Substitutions in a minibinder against an Arcicella PAS domain protein

The target is a PAS domain S-box-containing protein from Arcicella, possibly just one domain of it.

Target sequence: MFCLSSNTHCDSFRDFHSATPLLAAYEFMEISRKDALEFELFESFAHDKQWAFDLNKVKRFLQDRKNSIVITCKNQKIEWVNKGFSRMTGYESGEALGQFPRFLQGKETSSEAKIKIRNKLNLQEKYSGKIINYRKNGEKYLCKVDILPVFDKQNSLVNFIAFEHEVEK

Starting binder, an 80-residue minibinder and the first reference: SLTPQEEYEDQALALFQRLAALFRDNPGIPLSLSRRRGRIAMEIQAAINKPEFDAAEHEELAKQLQQLVKDVEEEVARSQ

Predicted starting complex, target first:
């Protein structure tokens, strides 16, 4: 995002962008409205669960539309995914909801990585790593995954949140 | 101009923002109403992400959301 504080530090900037900035701002605002609904739906979900978690961390992560969020219950069934999940995996959210994340795994997914993830989550600990997953069309990709336990305001585990993005091998 | 799905999405955004304000300003609202909001939010997210627009599904979810707003507003009024 270029400088938008339009008063003192943007006066000459605004003069330079008289025609083009209006079109670009409109397109940016439309994207932001759709992102606003997605974040509002996420925020409603998190508030319902009384999350003791920094939701601004999620908001900042979601600024990159390629980024994927996967939220599971404490038994690791998927309860929520963003549009970035669908862009990355090719699966619609309805195909993912209620599934275990292992449905994305396949032949080259490391068994050692799967065991480490299970152990970390059973201990309610963070996991960070790269795992091979498979899109709906069968294409493998390397996924950087950061999974954090989420506790509620009574300090009970309620969810796991996975911050994910595709990386080059 | 807005497509029918975009009209439902704009309505949903406004109603969720209204709910957020009501819950923020009234901490005594029963948790059961907050849980209804979370469930409806999950269903709307799933409906929006389907490859084809299902008007009947979106209309039903919109009705559920509108009813929740009404129920929360009544709860707030009852508590005042």
């Amino acid at each position: 995002m270029f400088c938008l504080s339009s008063n003192t530090h943007c006066d000459s900037f605004r003069d330079f962008h008289s025609a083009t900035p209006l079109l670009a701002a409109y397109e940016f605002m439309e994207i932001s409205r759709k992102d606003a609904l997605e974040f509002e739906l996420f925020e409603s979900f998190a508030h319902d669960k009384q999350w003791a978690f920094d939701l601004n961390k999620v908001k900042r992560f979601l600024q990159d539309r390629k980024n994927s969020i996967v939220i599971t219950c404490k038994n690791q069934k998927i309860e929520w995914v963003n549009k970035g999940f669908s862009r990355m995996t090719g699966y619609e959210s309805g195909e993912a909801l209620g599934q275990f994340p292992r449905f994305l795994q396949g032949k080259e997914t490391s068994s050692e990585a799967k065991i480490k993830i299970r152990n970390k989550l059973n201990l309610q600990e963070k996991y960070s790593g790269k795992i091979i997953n498979y899109r709906k069309n069968g294409e493998k990709y390397l996924c950087k995954v950061d999974i954090l336990p989420v506790f509620d305001k009574q300090n009970s585990l309620v969810n796991f949140i996975a911050f994910e993005h595709e990386v080059e091998k | 101009s807005l497509t029918p799905q975009e009209e439902y999405e704009d309505q949903a955004l406004a109603l969720f923002q209204r709910l957020a304000a009501l819950f923020r300003d009234n901490p005594g609202i029963p948790l059961s109403l907050s849980r209804r909001r979370g469930r409806i939010a999950m269903e709307i997210q799933a409906a929006i992400n389907k490859p084809e627009f299902d008007a009947a599904e979106h209309e039903e979810l919109a009705k559920q959301l509108q009813q929740l707003v009404k129920d929360v507003e009544e709860e707030v009024a009852r508590s005042q």

All structures and changes in binding here come from computation, not measurement.

Mutant 1. R37Y gets flagged for a large predicted loss of affinity. In the reference, R37 sits on the binder's second helix and rests against the target's S44. With tyrosine there, the prediction cannot place the binder with any confidence, so there are no new contacts to compare. Possibly a rigid, neutral ring suits this acidic stretch of target helix less well than a flexible, positive side chain. R37 stays.

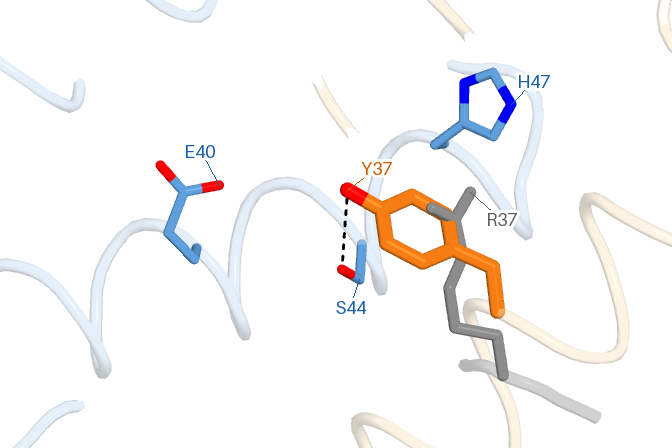
R37Y near the target's E40, S44 and H47, with the old side chain in gray, the new one in orange and target residues in blue. In every panel, a dashed line is a polar contact in that particular model; only those that persist from model to model count as bonds in the text.

Mutant 2. P51R is predicted to be strongly favorable for binding. P51, in the loop after the binder's second helix, lies against the target's E92, whereas R51 hydrogen-bonds to E92 through the backbone. Nearby, the binder's I48 gains a backbone hydrogen bond to the target's K83. The binder's Q45 settles against the target's E38, and its hydrogen bond to the target's V81 backbone passes to the binder's N49. Proline has no amide hydrogen to donate and restricts the chain, so removing it may matter as much as adding a charge. This mutant becomes the reference.

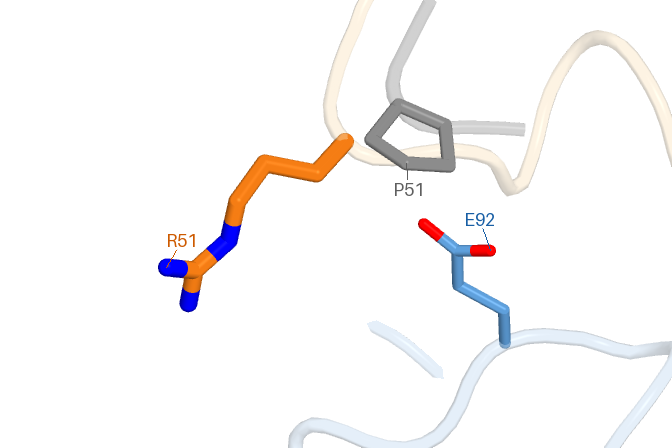
P51R beside the target's E92.

Mutant 3. The predicted effect of A41M on target engagement is a large drop from the reference. A41, on the binder's second helix, touches the target's L41, and methionine reaches further, to S44 and F45. Other contacts appear, including a salt bridge from the binder's R37 to the target's D48. However, the binder's F16 and R37 both lose their packing against the target's S44, and the binder's F23 leaves the target's H47. My reading is that the longer side chain wedges into an already snug spot and displaces its neighbors. A41 stays.

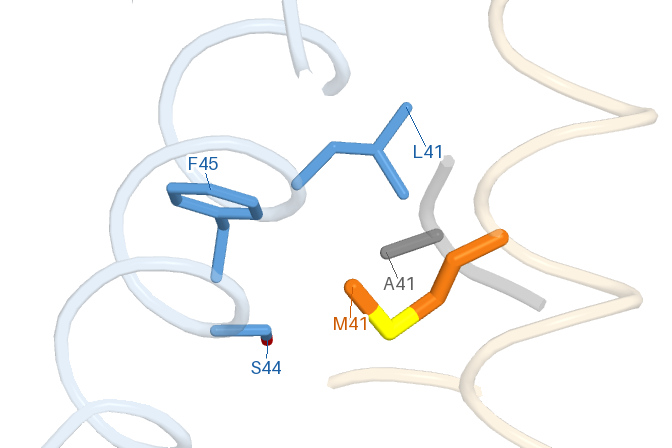
A41M with the target's L41, S44 and F45.

Mutant 4. Against the target, F16P makes for a much worse binder in the prediction. F16, on the binder's first helix, lays its ring against the target's L41 and S44. The proline mutant yields no reliable bound arrangement. Proline removes a large hydrophobic surface and also tends to break helices, and either could be responsible. The reference is unchanged.

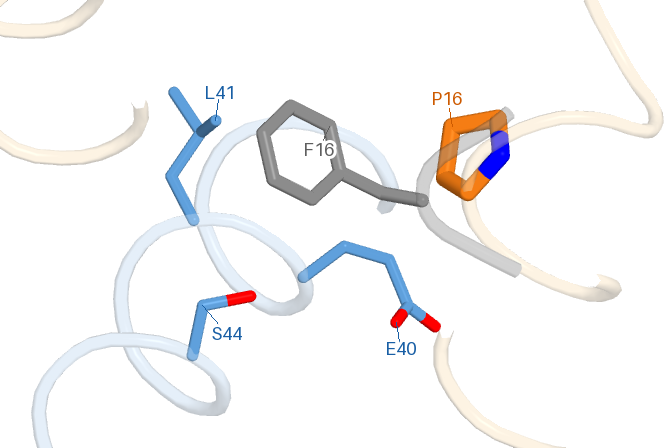
F16P, laid onto the earlier design's pose, with the target's E40, L41 and S44.

Mutant 5. Given L13Q, the binder is expected to bind about as well as before. L13, on the first helix, contacts the target's A36, L37 and E40. Glutamine keeps A36 and L37 but not E40, and the binder's F23 slips off the target's H47. A polar side chain of similar size apparently covers this patch adequately. With no clear gain, L13 stays.

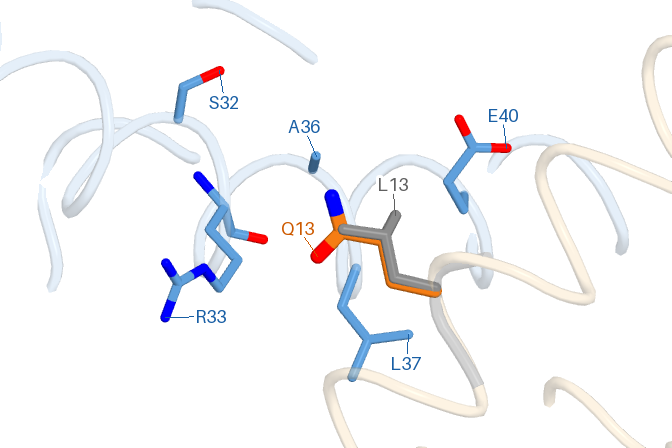
L13Q among the target's S32, R33, A36, L37 and E40.

Mutant 6. If A20R is applied, predicted binding goes up. A20, on the binder's first helix, only grazes the target's E40 and E43. Arginine spans the gap, forming a salt bridge with E40 and lying along E43. The binder's F16 also gains contact with E40, and its R37 forms a salt bridge with E43. A long, positive side chain is a natural partner for these glutamates, which probably explains the gain. The reference now carries A20R/P51R.

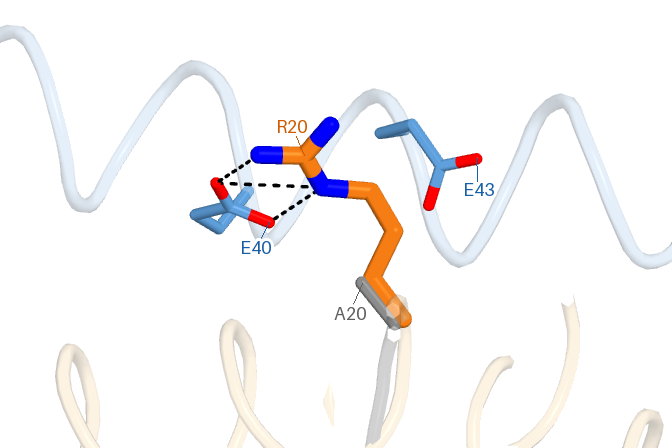
A20R facing the target's E40 and E43.

Mutant 7. L2Y comes up as a likely no-op for predicted affinity. L2, in the loop at the binder's N-terminus, hardly reaches the target's R33, and tyrosine does no more. The binder's D10 loses its packing against R33, at no evident cost. The position seems too peripheral for a ring to help, and L2 stays.

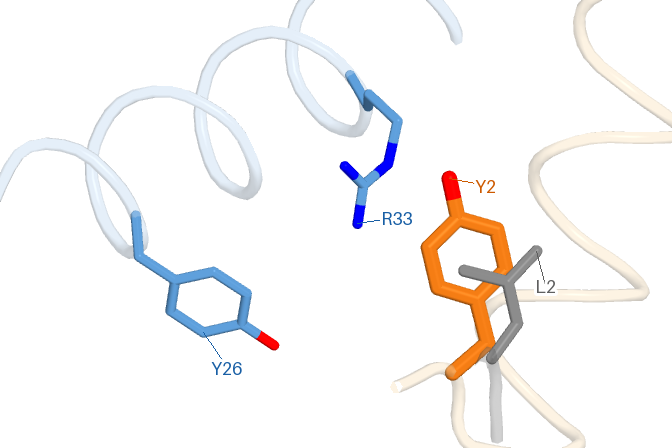
L2Y near the target's Y26 and R33.

Mutant 8. A41K is strongly unfavorable for predicted binding. Like alanine, lysine touches the target's L41, and it adds packing and a hydrogen bond with S44 and a salt bridge with D48. There are gains elsewhere too, but the binder's Q17 comes off the target's E40, its R20 stops lying along the target's E43, and its R37 loses the salt bridge to E43. Methionine and lysine differ in charge yet both fare badly, which points to size as the problem. A41 is kept.

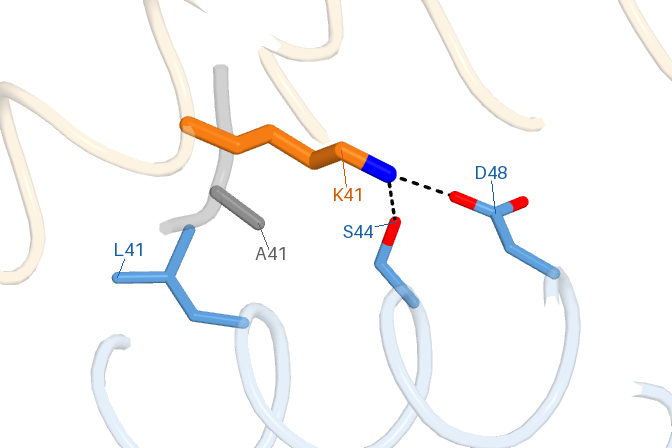
A41K with the target's L41, S44 and D48.

Mutant 9. With F16W, modelled target engagement falls far below the reference. Tryptophan touches the same target residues as phenylalanine, E40, L41 and S44, but its surroundings shift. The binder's A41 loses the target's L41, and the binder's R37 gives up S44 and its salt bridge to E43, pairing with D48 instead. The binder's R20 takes over the E43 bridge. The larger ring probably crowds the second helix off its seat. Together with the proline result, this suggests a site closely fitted to phenylalanine, so F16 stays.

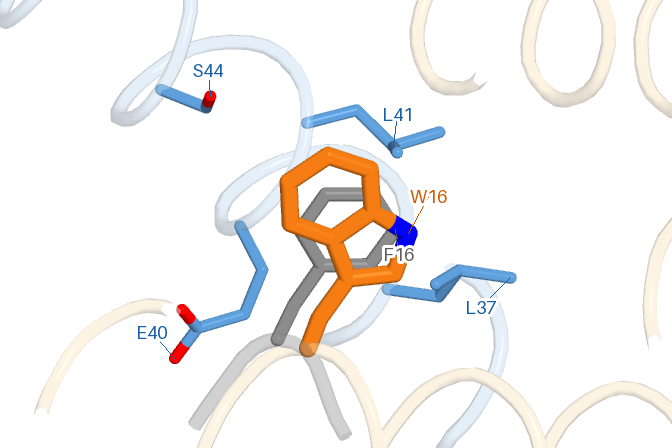
F16W against the target's L37, E40, L41 and S44.

Mutant 10. F23H makes for an essentially unchanged binder, going by the prediction. F23, on the first helix, leans on the target's H47, and histidine does the same. The binder's R37 gains a hydrogen bond to the target's S44, while its R51 adds a salt bridge to E92 and a hydrogen bond to the G90 backbone. The contacts do not explain why these additions bring no benefit. Either ring seems adequate, and F23 stays.

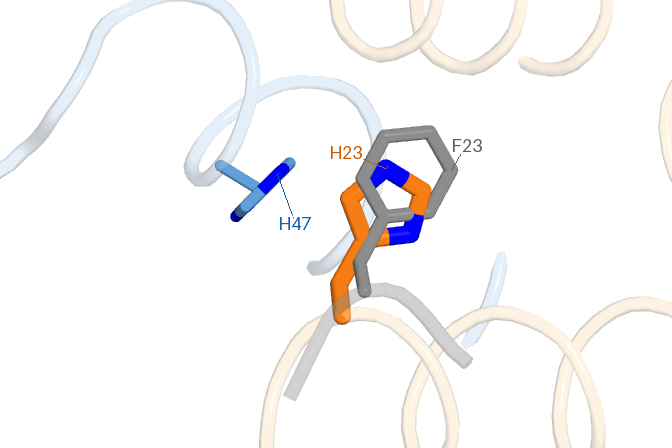
F23H next to the target's H47.

Mutant 11. Give the binder R37E and it is predicted to bind worse. In the current reference, R37 forms a salt bridge with the target's E43, hydrogen-bonds to H47, and lies against S44 and H47. Glutamate keeps only S44, now with a hydrogen bond. The binder's R20 picks up the E43 bridge, and its Q45 loses the target's N82. Both tyrosine and glutamate remove the positive charge, so I infer that this acidic surface favors arginine's charge and reach. R37 is retained.

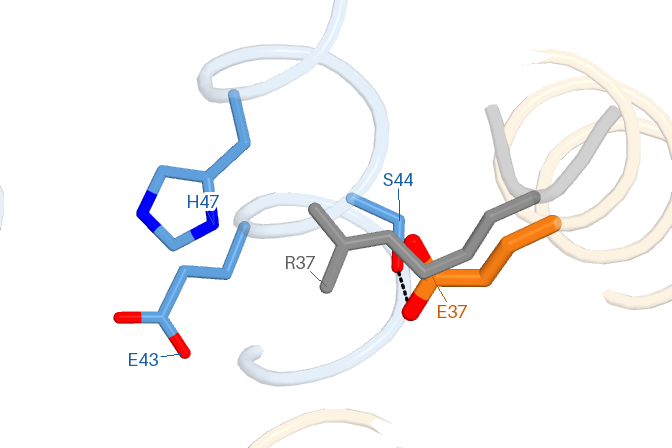
R37E with the target's E43, S44 and H47.

Mutant 12. With L2W applied, computed binding stays about flat. Leucine's glancing contact with the target's R33 is exchanged for an equally faint one with Y26, and the binder's M42 gains contact with the target's W80. As with tyrosine, the ring seems to find little to hold at this end. The reference keeps L2.

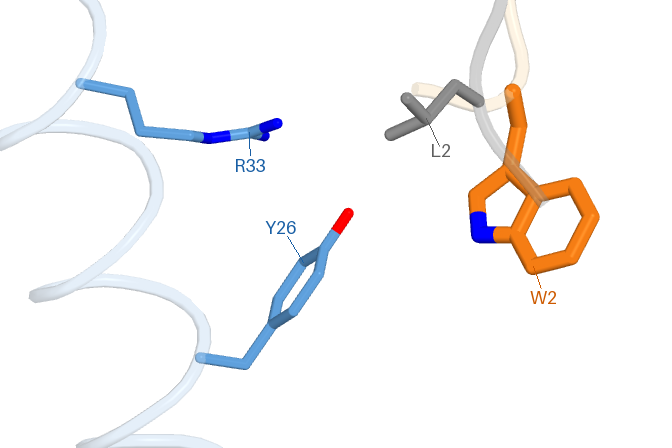
L2W near the target's Y26 and R33.

Mutant 13. R20Y is flagged for a predicted affinity loss. Tyrosine still lies along the target's E43 but cannot reproduce arginine's salt bridge with E40, and the binder's R37 loses its bridge to E43 as well. Arginine has now outperformed both a small and a large neutral residue here, which suggests that charge matters more than filling space. R20 stays.

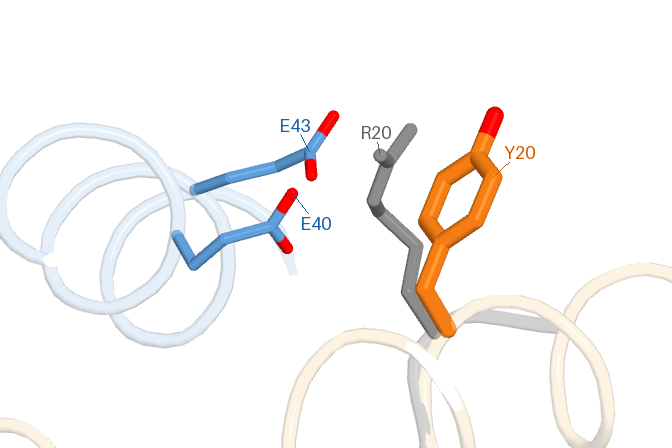
R20Y facing the target's E40 and E43.

Mutant 14. Q45W is predicted to be very unfavorable for binding. Q45, on the binder's second helix, hydrogen-bonds to the target's E38 and nestles among E38, L41, W80 and N82. Tryptophan keeps that packing, reaches K83 and hydrogen-bonds to the V81 backbone, but loses the bond to E38. The binder's I48 loses both the target's L37 and its backbone hydrogen bond to K83, and the binder's R37 loses its E43 bridge. The binder's R51 also ends up near the like-charged K136 of the target. The bulky ring probably pushes this end of the helix out of position. Q45 stays.

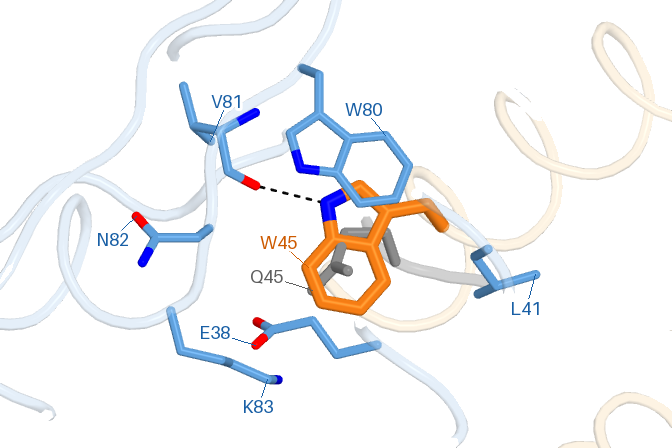
Q45W among the target's E38, L41, W80, V81, N82 and K83.

Mutant 15. D10I leaves predicted target engagement comparable to the reference. D10, on the binder's first helix, touches the target's R33 and forms a salt bridge with it. Isoleucine keeps only the packing. Meanwhile the binder's E9 gains a salt bridge with the target's K34, and its M42 meets the target's W80. Either these gains compensate, or the original bridge contributes little. D10 stays.

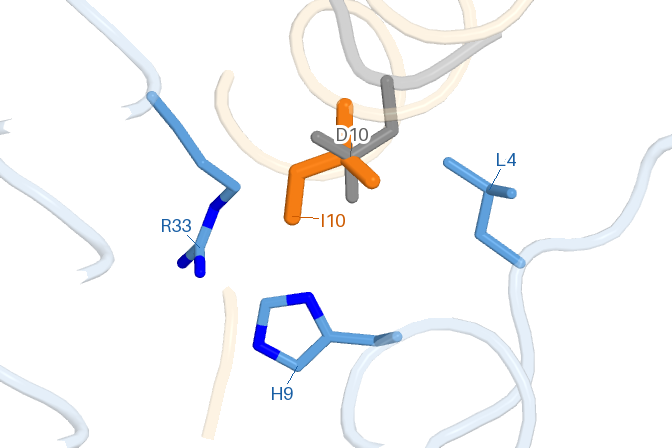
D10I with the target's L4, H9 and R33.

Mutant 16. E6Y makes for neither a better nor a worse binder in the prediction. E6, early in the binder's first helix, sits close to the target's E30, a potential repulsion. Tyrosine removes that charge but only brushes Y26, E30 and R33. The binder's E9 again pairs with the target's K34, and its M42 meets the target's W80. The repulsion is probably weak at this edge, and E6 stays.

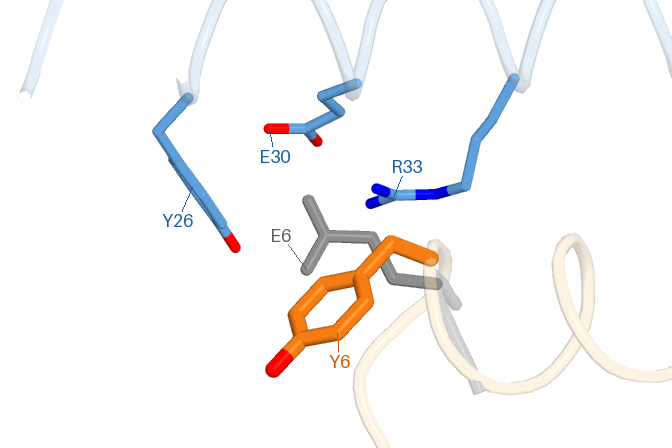
E6Y near the target's Y26, E30 and R33.

The best design overall is A20R/P51R, with a confidently modelled interface and predicted binding far better than the starting binder's.

Final sequence: SLTPQEEYEDQALALFQRLRALFRDNPGIPLSLSRRRGRIAMEIQAAINKREFDAAEHEELAKQLQQLVKDVEEEVARSQ

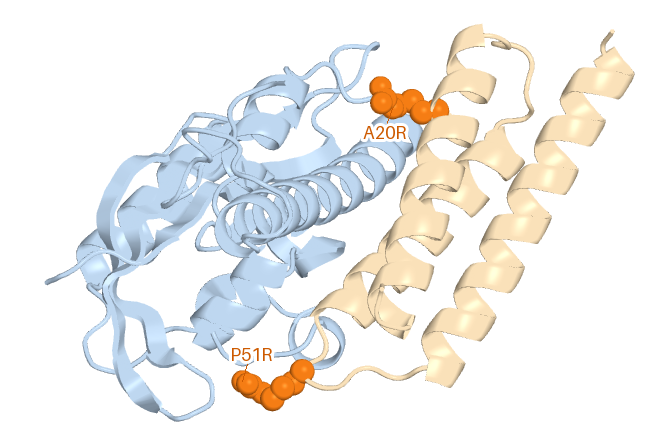
The final complex, with the target in pale blue, the binder in pale orange and the side chains that differ from the start as orange spheres.

The predictions favor a close fit around the target's L41 and S44: phenylalanine at binder position 16, a small residue such as alanine at 41, and glutamine at 45, where it can hydrogen-bond to the target's E38. They also favor arginines at binder positions 20 and 37, facing the target's E40 and E43. At binder position 51, arginine is preferred to proline, probably in part because it lets the loop make backbone hydrogen bonds around the target's K83 and E92.

Binder positions 2, 6, 10, 13 and 23 tolerate the substitutions tried but gain nothing clear from them. What the predictions disfavor is extra bulk at 16, 41 or 45, proline at 16, and giving up the positive charge at 20 or 37. A larger side chain can add contacts of its own and still lower predicted affinity, so check what its neighbors lose.